Student: The target is the flagellar secretion chaperone FliS from a Poribacteria bacterium: MQNSTYGKYQKMQVETADKGALLLMLYDGLILALKKMQNVLGAETVDQGTLAEEAFRARGILYELMGALDDKHNKELTSNLYSLYEYFLHQVGETITQSDPTLLDDVIQQLQELREAWATAVQDNRAEKTYGTDKATASTGEPSKRSEKTITA

The starting design is a 71-residue minibinder: MTPEEIEREFLKFLKEVEEMGPEALDDEEVMERIREYIQAQKESGASYKQVARLYFYMLMVLLKLLIEKLN

Structure prediction before any mutation:
């Protein structure tokens, strides 16, 4: 059973769950949703309800990624990233329309490579240059104020 | 040029950009050439998938250079 360090650990996770960590979690969620779409389409009987749910999740994540882009640092980088995300949205739609899971192969591979590039940048806080600090601040809503209540659990 | 030929030339150019190092990020001539390659491929009748590969290749190089610039 874990002990008194849980409260400190949770505070550290919140303080390190910054804009970069949120970006990587969105990428991981997107990749998972796309892989689930492929699995559903590869099954002997296609569960259309599950396919729709995972496609909706994937599109929702893509819209979040596109809306978070900040071109203050390099417009070419953000413009092309936006265009690539538009392509991914298109491929999600085509995968459903054509019932062809292989249309997501290149999407997943490119997302995996981008995810790893962002992971390197997140370690050095470089991802913030593309997605801006204002988005991460709004997502938490709390300043670095200590709260003793979370420690009692 | 065919979409495939443009992609090959673009990859050769991106290798030159990578060898220039982080200063390429601030070189407007480099950025203009990137835009020209992508536009040329679109005009050559490239599929959406082919154009997206150019976006992807360019992003991988520019992200690498950005990380190097900030170190």
């Amino acid at each position: 059973m874990q002990n008194s360090t849980y409260g400190k650990y949770q505070k550290m996770q919140v303080e390190t769950a910054d804009k970069g960590a949120l970006l990587l979690m969105l990428y991981d969620g997107l990749i998972l949703a796309l892989k689930k779409m492929q699995n559903v389409l590869g099954a002997e009987t296609v569960d259309q309800g599950t396919l729709a749910e995972e496609a909706f999740r994937a599109r929702g994540i893509l819209y979040e990624l596109m809306g978070a882009l900040d071109d203050k640092h390099n417009k070419e980088l953000t413009s092309n990233l936006y265009s690539l995300y538009e392509y991914f949205l298109h491929q999600v739609g085509e995968t459903i329309t054509q019932s062809d899971p292989t249309l997501l192969d290149d999407v997943i591979q490119q997302l995996q490579e981008l995810r790893e590039a962002w992971a390197t940048a997140v370690q050095d806080n470089r991802a913030e240059k593309t997605y801006g600090t204002d988005k991460a601040t709004a997502s938490t809503g709390e300043p670095s104020k200590r709260s003793e209540k979370t420690i009692t659990a | 040029m065919t979409p495939e030929e443009i992609e090959r030339e673009f990859l050769k150019f991106l290798k030159e950009v990578e060898e220039m190092g982080p200063e390429a990020l601030d070189d407007e001539e480099v950025m203009e050439r990137i835009r020209e390659y992508i536009q040329a491929q679109k005009e050559s009748g490239a599929s959406y998938k082919q154009v997206a590969r150019l976006y992807f290749y360019m992003l991988m190089v520019l992200l690498k250079l950005l990380i190097e610039k900030l170190n």

Where do they meet?

Tutor: Every structure and binding effect here is predicted, and none is measured. The binder's fourth helix lies against a helical target surface that includes hydrophobic Leu77, Leu81, Leu84, Tyr87, Leu114 and Trp118, and acidic Glu76, Asp106 and Glu113. Its third helix also reaches target Glu76.

Student: Which direction does affinity move with Phe56→Ala in the binder?

Tutor: Sharply downward, the prediction says. Phe56 rests against target Leu84, Gln110, Glu113 and Leu114. The variant has no reliable pose, but a methyl group presumably cannot fill the ring's space.

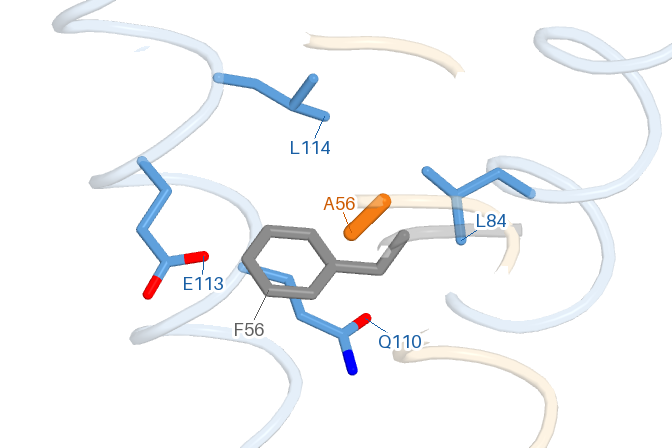
Phe56→Ala beside target Leu84, Gln110, Glu113 and Leu114, with the old side chain gray, the new one orange and target residues blue. In every panel, a dashed line is a polar contact in that particular model; the text goes by what most predictions agree on, which may be fewer bonds.

Student: Say what Tyr48→His/Lys49→Tyr does to the interaction.

Tutor: It is predicted to loosen it greatly. Tyr48 touches target Tyr87 and His90 and hydrogen-bonds to the former's backbone, while Lys49 meets target Tyr87 and Asp106. The variant cannot be placed confidently, and neither mutation can be blamed alone.

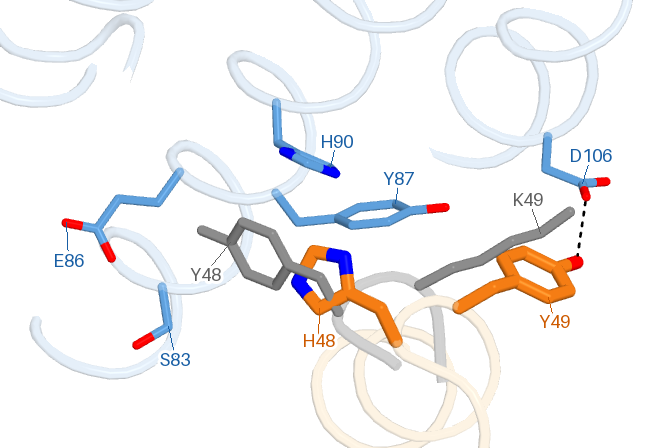
Tyr48→His/Lys49→Tyr near target Tyr87, His90 and Asp106.

Student: Does Arg35→Lys enhance binding?

Tutor: No, it reduces predicted binding. Both residues form a salt bridge with target Glu76, so that contact doesn't explain the loss, though the pose does shift.

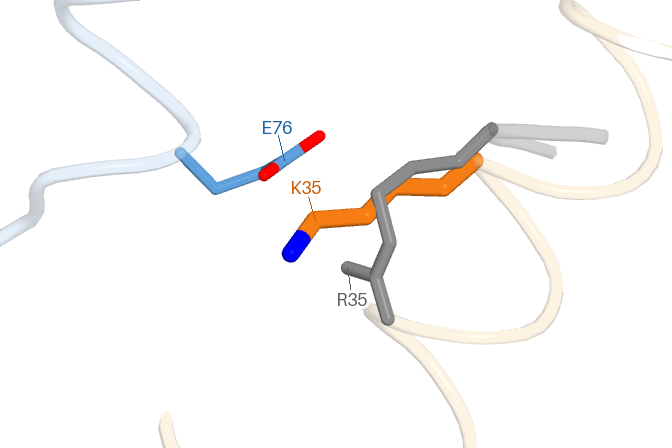
Arg35→Lys beside target Glu76.

Student: Is binding gained or reduced with Lys49→Arg/Ile67→Arg?

Tutor: Gained, as modelled, and this variant becomes the current lead. Arg49 keeps lysine's neighbours, adding a hydrogen bond to target Tyr87 and a salt bridge to target Asp106. Arg67 still touches target Thr120 but trades target Ala121 for a salt bridge to Asp124. Both arginines plausibly suit these acidic surroundings, but their shares cannot be separated.

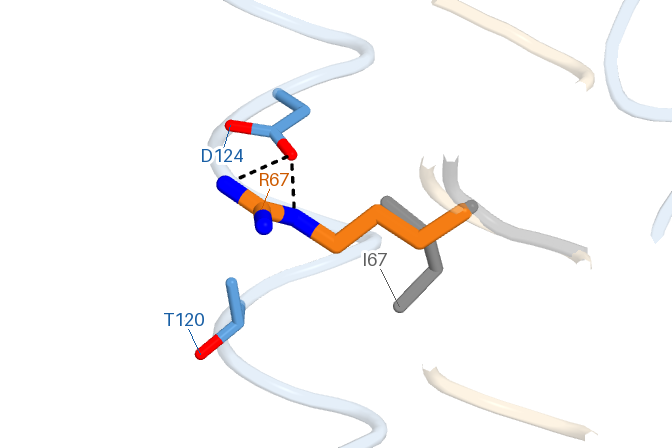
Ile67→Arg near target Thr120 and Asp124, with the old binder laid onto the new pose.

Student: Does Ala52→Val/Arg67→His weaken or strengthen binding?

Tutor: It weakens predicted binding severely, leaving no dependable pose. Valine may crowd target Tyr87, where Ala52 sits, or histidine may fall short of target Asp124.

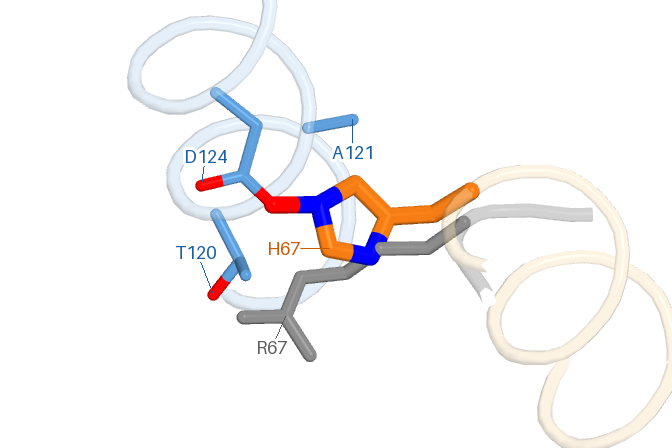
Arg67→His near target Thr120, Ala121 and Asp124.

Student: How's binding affected by Arg35→Met/Leu63→Pro?

Tutor: Very negatively, by prediction, and the pose is uncertain. Methionine cannot keep the salt bridge to target Glu76, and proline may distort the helix where Leu63 meets target Leu77 and Trp118. Either could contribute.

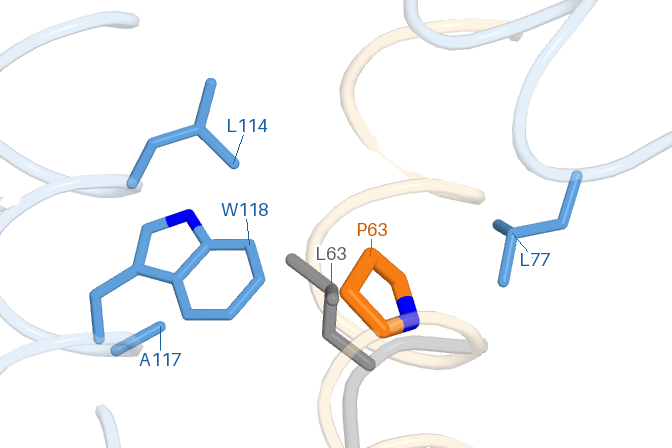
Leu63→Pro near target Leu77, Leu114, Ala117 and Trp118.

Student: Which way does affinity move with Phe56→Leu?

Tutor: Far downward in the model. No trustworthy pose emerges, but hydrophobic character alone seems insufficient to replace the ring against target Leu84 and Leu114.

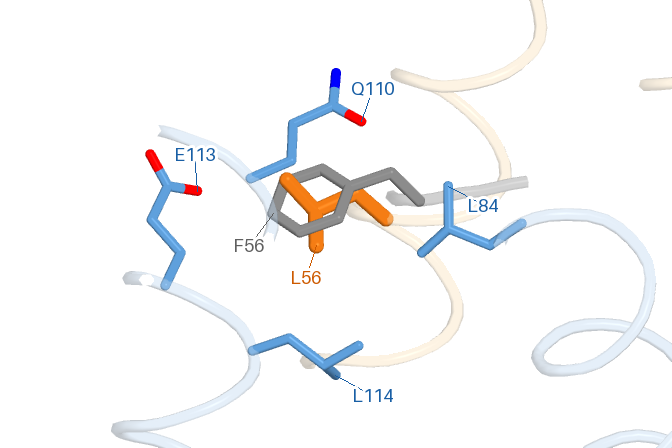
Phe56→Leu among target Leu84, Gln110, Glu113 and Leu114.

Student: Say what Leu62→Trp does to the interaction.

Tutor: It tightens the modelled interaction and joins the current lead. Tryptophan keeps leucine's contact with target Leu77 and also reaches Ala153, the target's last residue. Binder Met31 and Met58 now touch target Leu77 in place of binder Leu59 and Leu63, so the benefit may come from repacking as well as the larger ring.

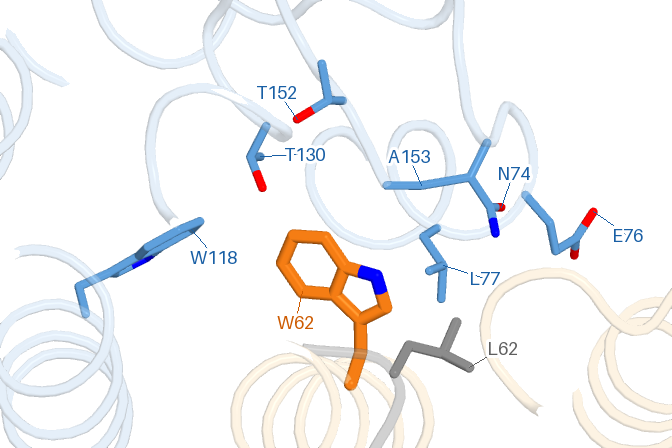
Leu62→Trp near target Asn74, Glu76, Leu77 and Ala153.

Student: With Trp62 in place, does Phe56→Leu enhance binding?

Tutor: No, it again greatly reduces predicted binding. Leucine retains target Leu84, Gln110 and Leu114 but misses Glu113, and binder Trp62 loses target Ala153. The broader phenyl ring probably fills this site better.

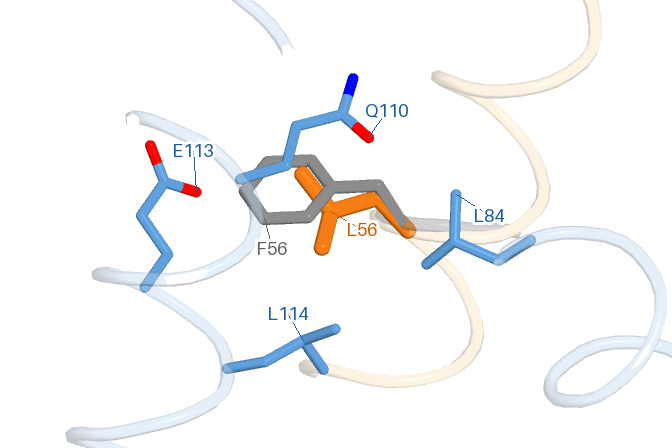
Phe56→Leu beside target Leu84, Gln110, Glu113 and Leu114.

Student: Is binding gained or reduced with Phe56→Tyr/Leu63→Tyr?

Tutor: Much reduced, as computed. Tyr56 keeps phenylalanine's neighbours, while Tyr63 adds contact with target Leu114 and a hydrogen bond to target Trp118. However, binder Met31 and Met58 lose target Leu77, and binder Met60 loses target Ala117. Extra bulk or polarity at either position may disturb the surrounding fit.

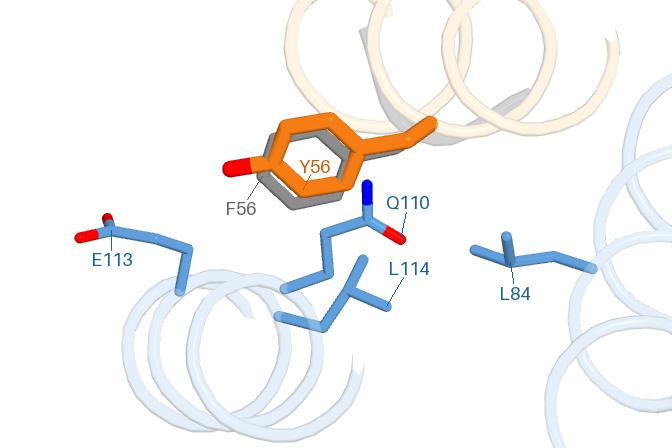
Phe56→Tyr among target Leu84, Gln110, Glu113 and Leu114.

Student: Does Arg35→Phe/Lys69→Leu weaken or strengthen binding?

Tutor: It is expected to weaken it. Phe35 gives up the salt bridge to target Glu76 and finds no lasting partner. Position 69 makes no consistent contact before or after, so the lost bridge is the likelier cause, though this trial doesn't isolate it.

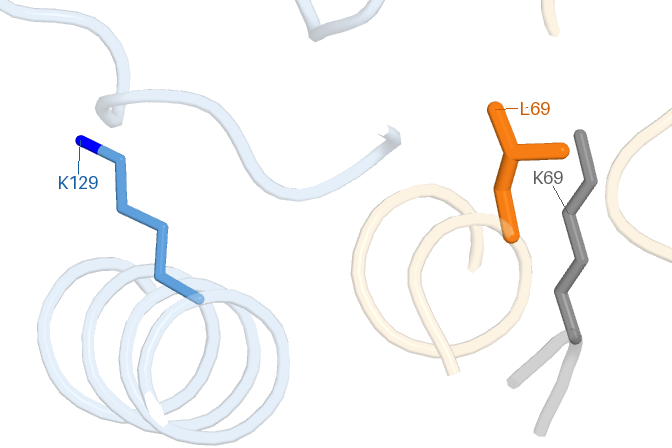
Lys69→Leu shown with target Lys129.

Student: How's binding affected by Leu59→Val?

Tutor: Positively, in the prediction, and the current lead takes it on. Leu59 touches target Leu81 and Leu84, whereas valine touches target Leu77, Asn80 and Leu81. Nearby contacts rearrange too, with binder Met58 exchanging target Leu77 for Glu76. The shorter, branched side chain may let the helices settle together better.

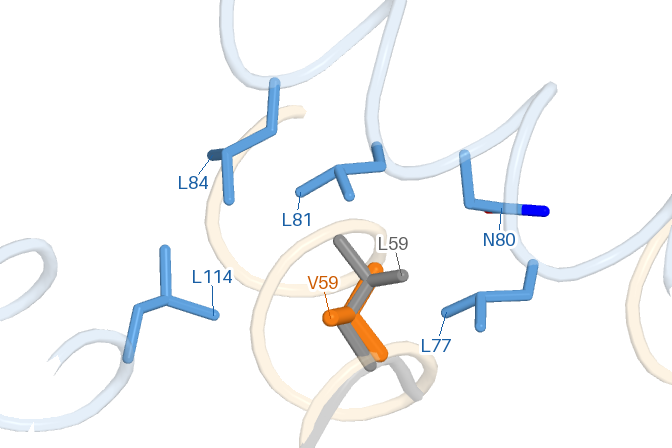
Leu59→Val near target Leu77, Asn80, Leu81 and Leu84.

Student: Which direction does affinity move with Leu70→Met?

Tutor: Predicted affinity stays about put, so Leu70 remains. Either side chain lies against target Arg126. Binder Arg67 loses its salt bridge to target Asp124 at little apparent cost.

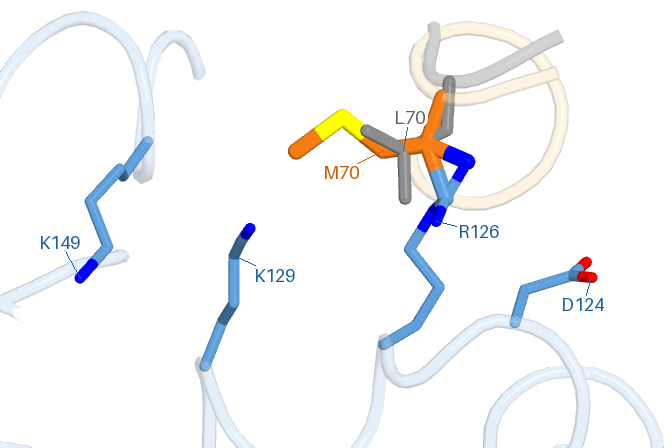
Leu70→Met near target Asp124, Arg126 and Lys129.

Student: Say what Arg53→Thr/Leu66→Asp does to the interaction.

Tutor: It loosens the computed interaction drastically. Arg53 only grazes target Gln110, and Leu66 brushes target Asn74, Leu77 and Arg126. Afterwards the pose shifts, Thr53 has no regular partner, and Asp66 lies against target Gly49, near the like charge of target Asp47. Binder Tyr55 also loses target Leu84. Repulsion may contribute, but so may losing arginine.

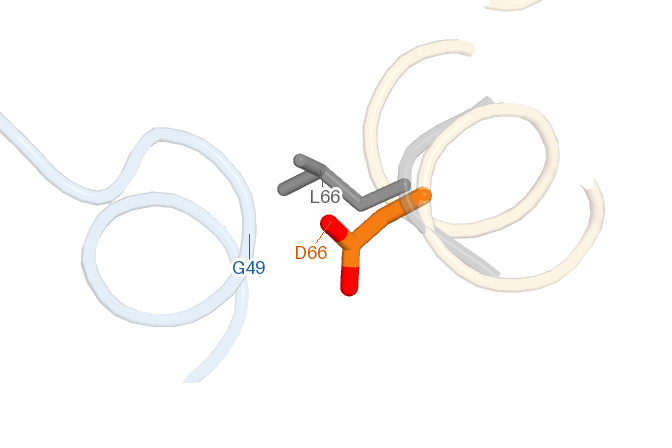
Leu66→Asp near target Gly49, with the old binder laid onto the new pose.

Student: Does Tyr55→Phe enhance binding?

Tutor: No, predicted binding is essentially unaltered, and Tyr55 stays. Both rings contact target Ser83 and Leu84, suggesting the hydroxyl matters little. Binder Arg67's bridge to target Asp124 again disappears.

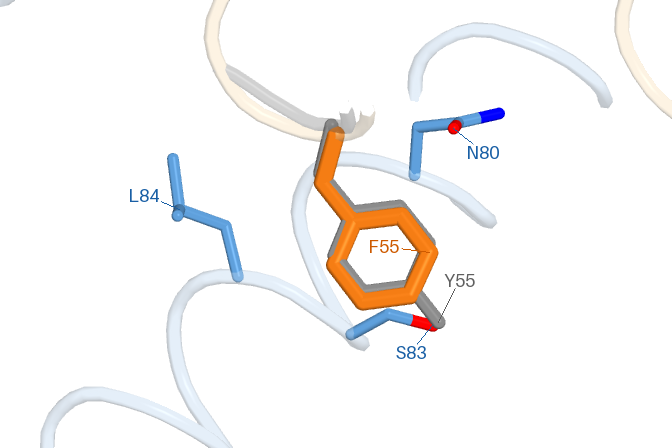
Tyr55→Phe near target Asn80, Ser83 and Leu84.

Student: Is binding gained or reduced with Phe56→Gln/Leu66→Glu?

Tutor: Reduced, in the model. Gln56 still touches target Leu84 and Leu114 and hydrogen-bonds to target Glu113 and the Gln110 backbone. Glu66 replaces glancing contacts with a hydrogen bond to target Asn74. These bonds may not repay the cost of taking polar groups out of water.

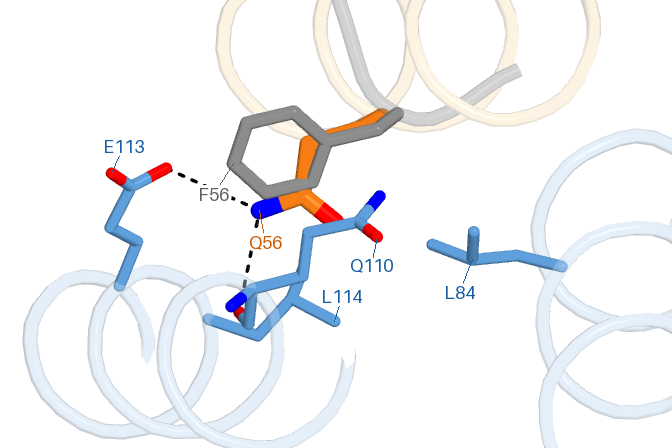
Phe56→Gln among target Leu84, Gln110, Glu113 and Leu114.

Student: Does Arg35→Pro/Arg49→Leu weaken or strengthen binding?

Tutor: It greatly weakens predicted binding. The salt bridges to target Glu76 and Asp106 vanish, as does the hydrogen bond from Arg49 to target Tyr87, and both replacements hardly reach the surface. Proline may also disrupt the binder's third helix.

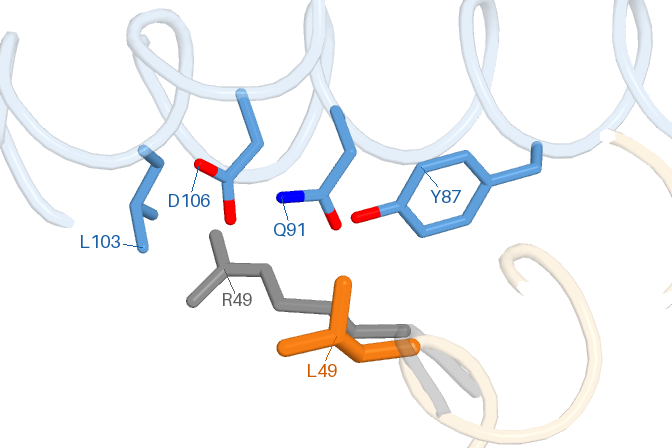
Arg49→Leu near target Tyr87, Gln91, Leu103 and Asp106.

Student: Which design is best overall?

Tutor: The one carrying Lys49→Arg/Leu59→Val/Leu62→Trp/Ile67→Arg, which has a confidently modelled interface and is predicted to bind far better than the start: MTPEEIEREFLKFLKEVEEMGPEALDDEEVMERIREYIQAQKESGASYRQVARLYFYMVMVWLKLLREKLN

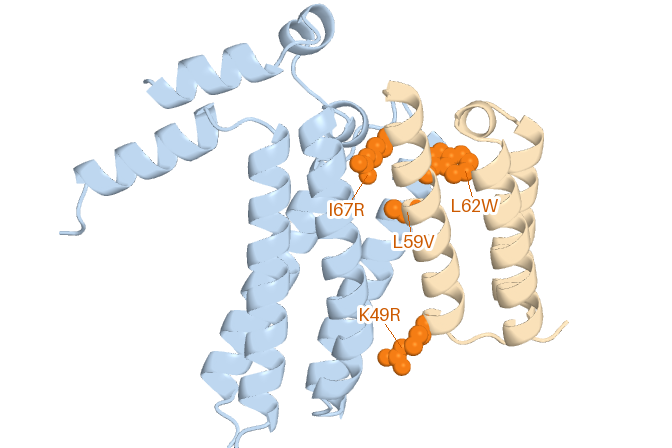
The final complex, with the target pale blue, the binder pale orange and side chains differing from the start as orange spheres.

Student: What does this target want from a binder?

Tutor: The predictions favor a closely fitted hydrophobic helix face. On the binder, that means Phe56 against target Leu84 and Leu114, compact Val59 against target Leu81, and large Trp62 against target Leu77, where the final model adds a hydrogen bond to target Asn74. Binder Tyr48, Ala52 and Leu63 complete the face, though the evidence for them comes only from paired mutations. Position 55 accepts tyrosine or phenylalanine, and position 70 leucine or methionine.

Around that face, they favor arginines facing acids: binder Arg35 at target Glu76, and the binder's Arg49 and Arg67 pair at target Asp106 and Asp124, although the last bridge looks dispensable. They argue against shrinking Phe56 and, less directly, against polar groups there, acidic residues at binder position 66 and proline within the contacting helices.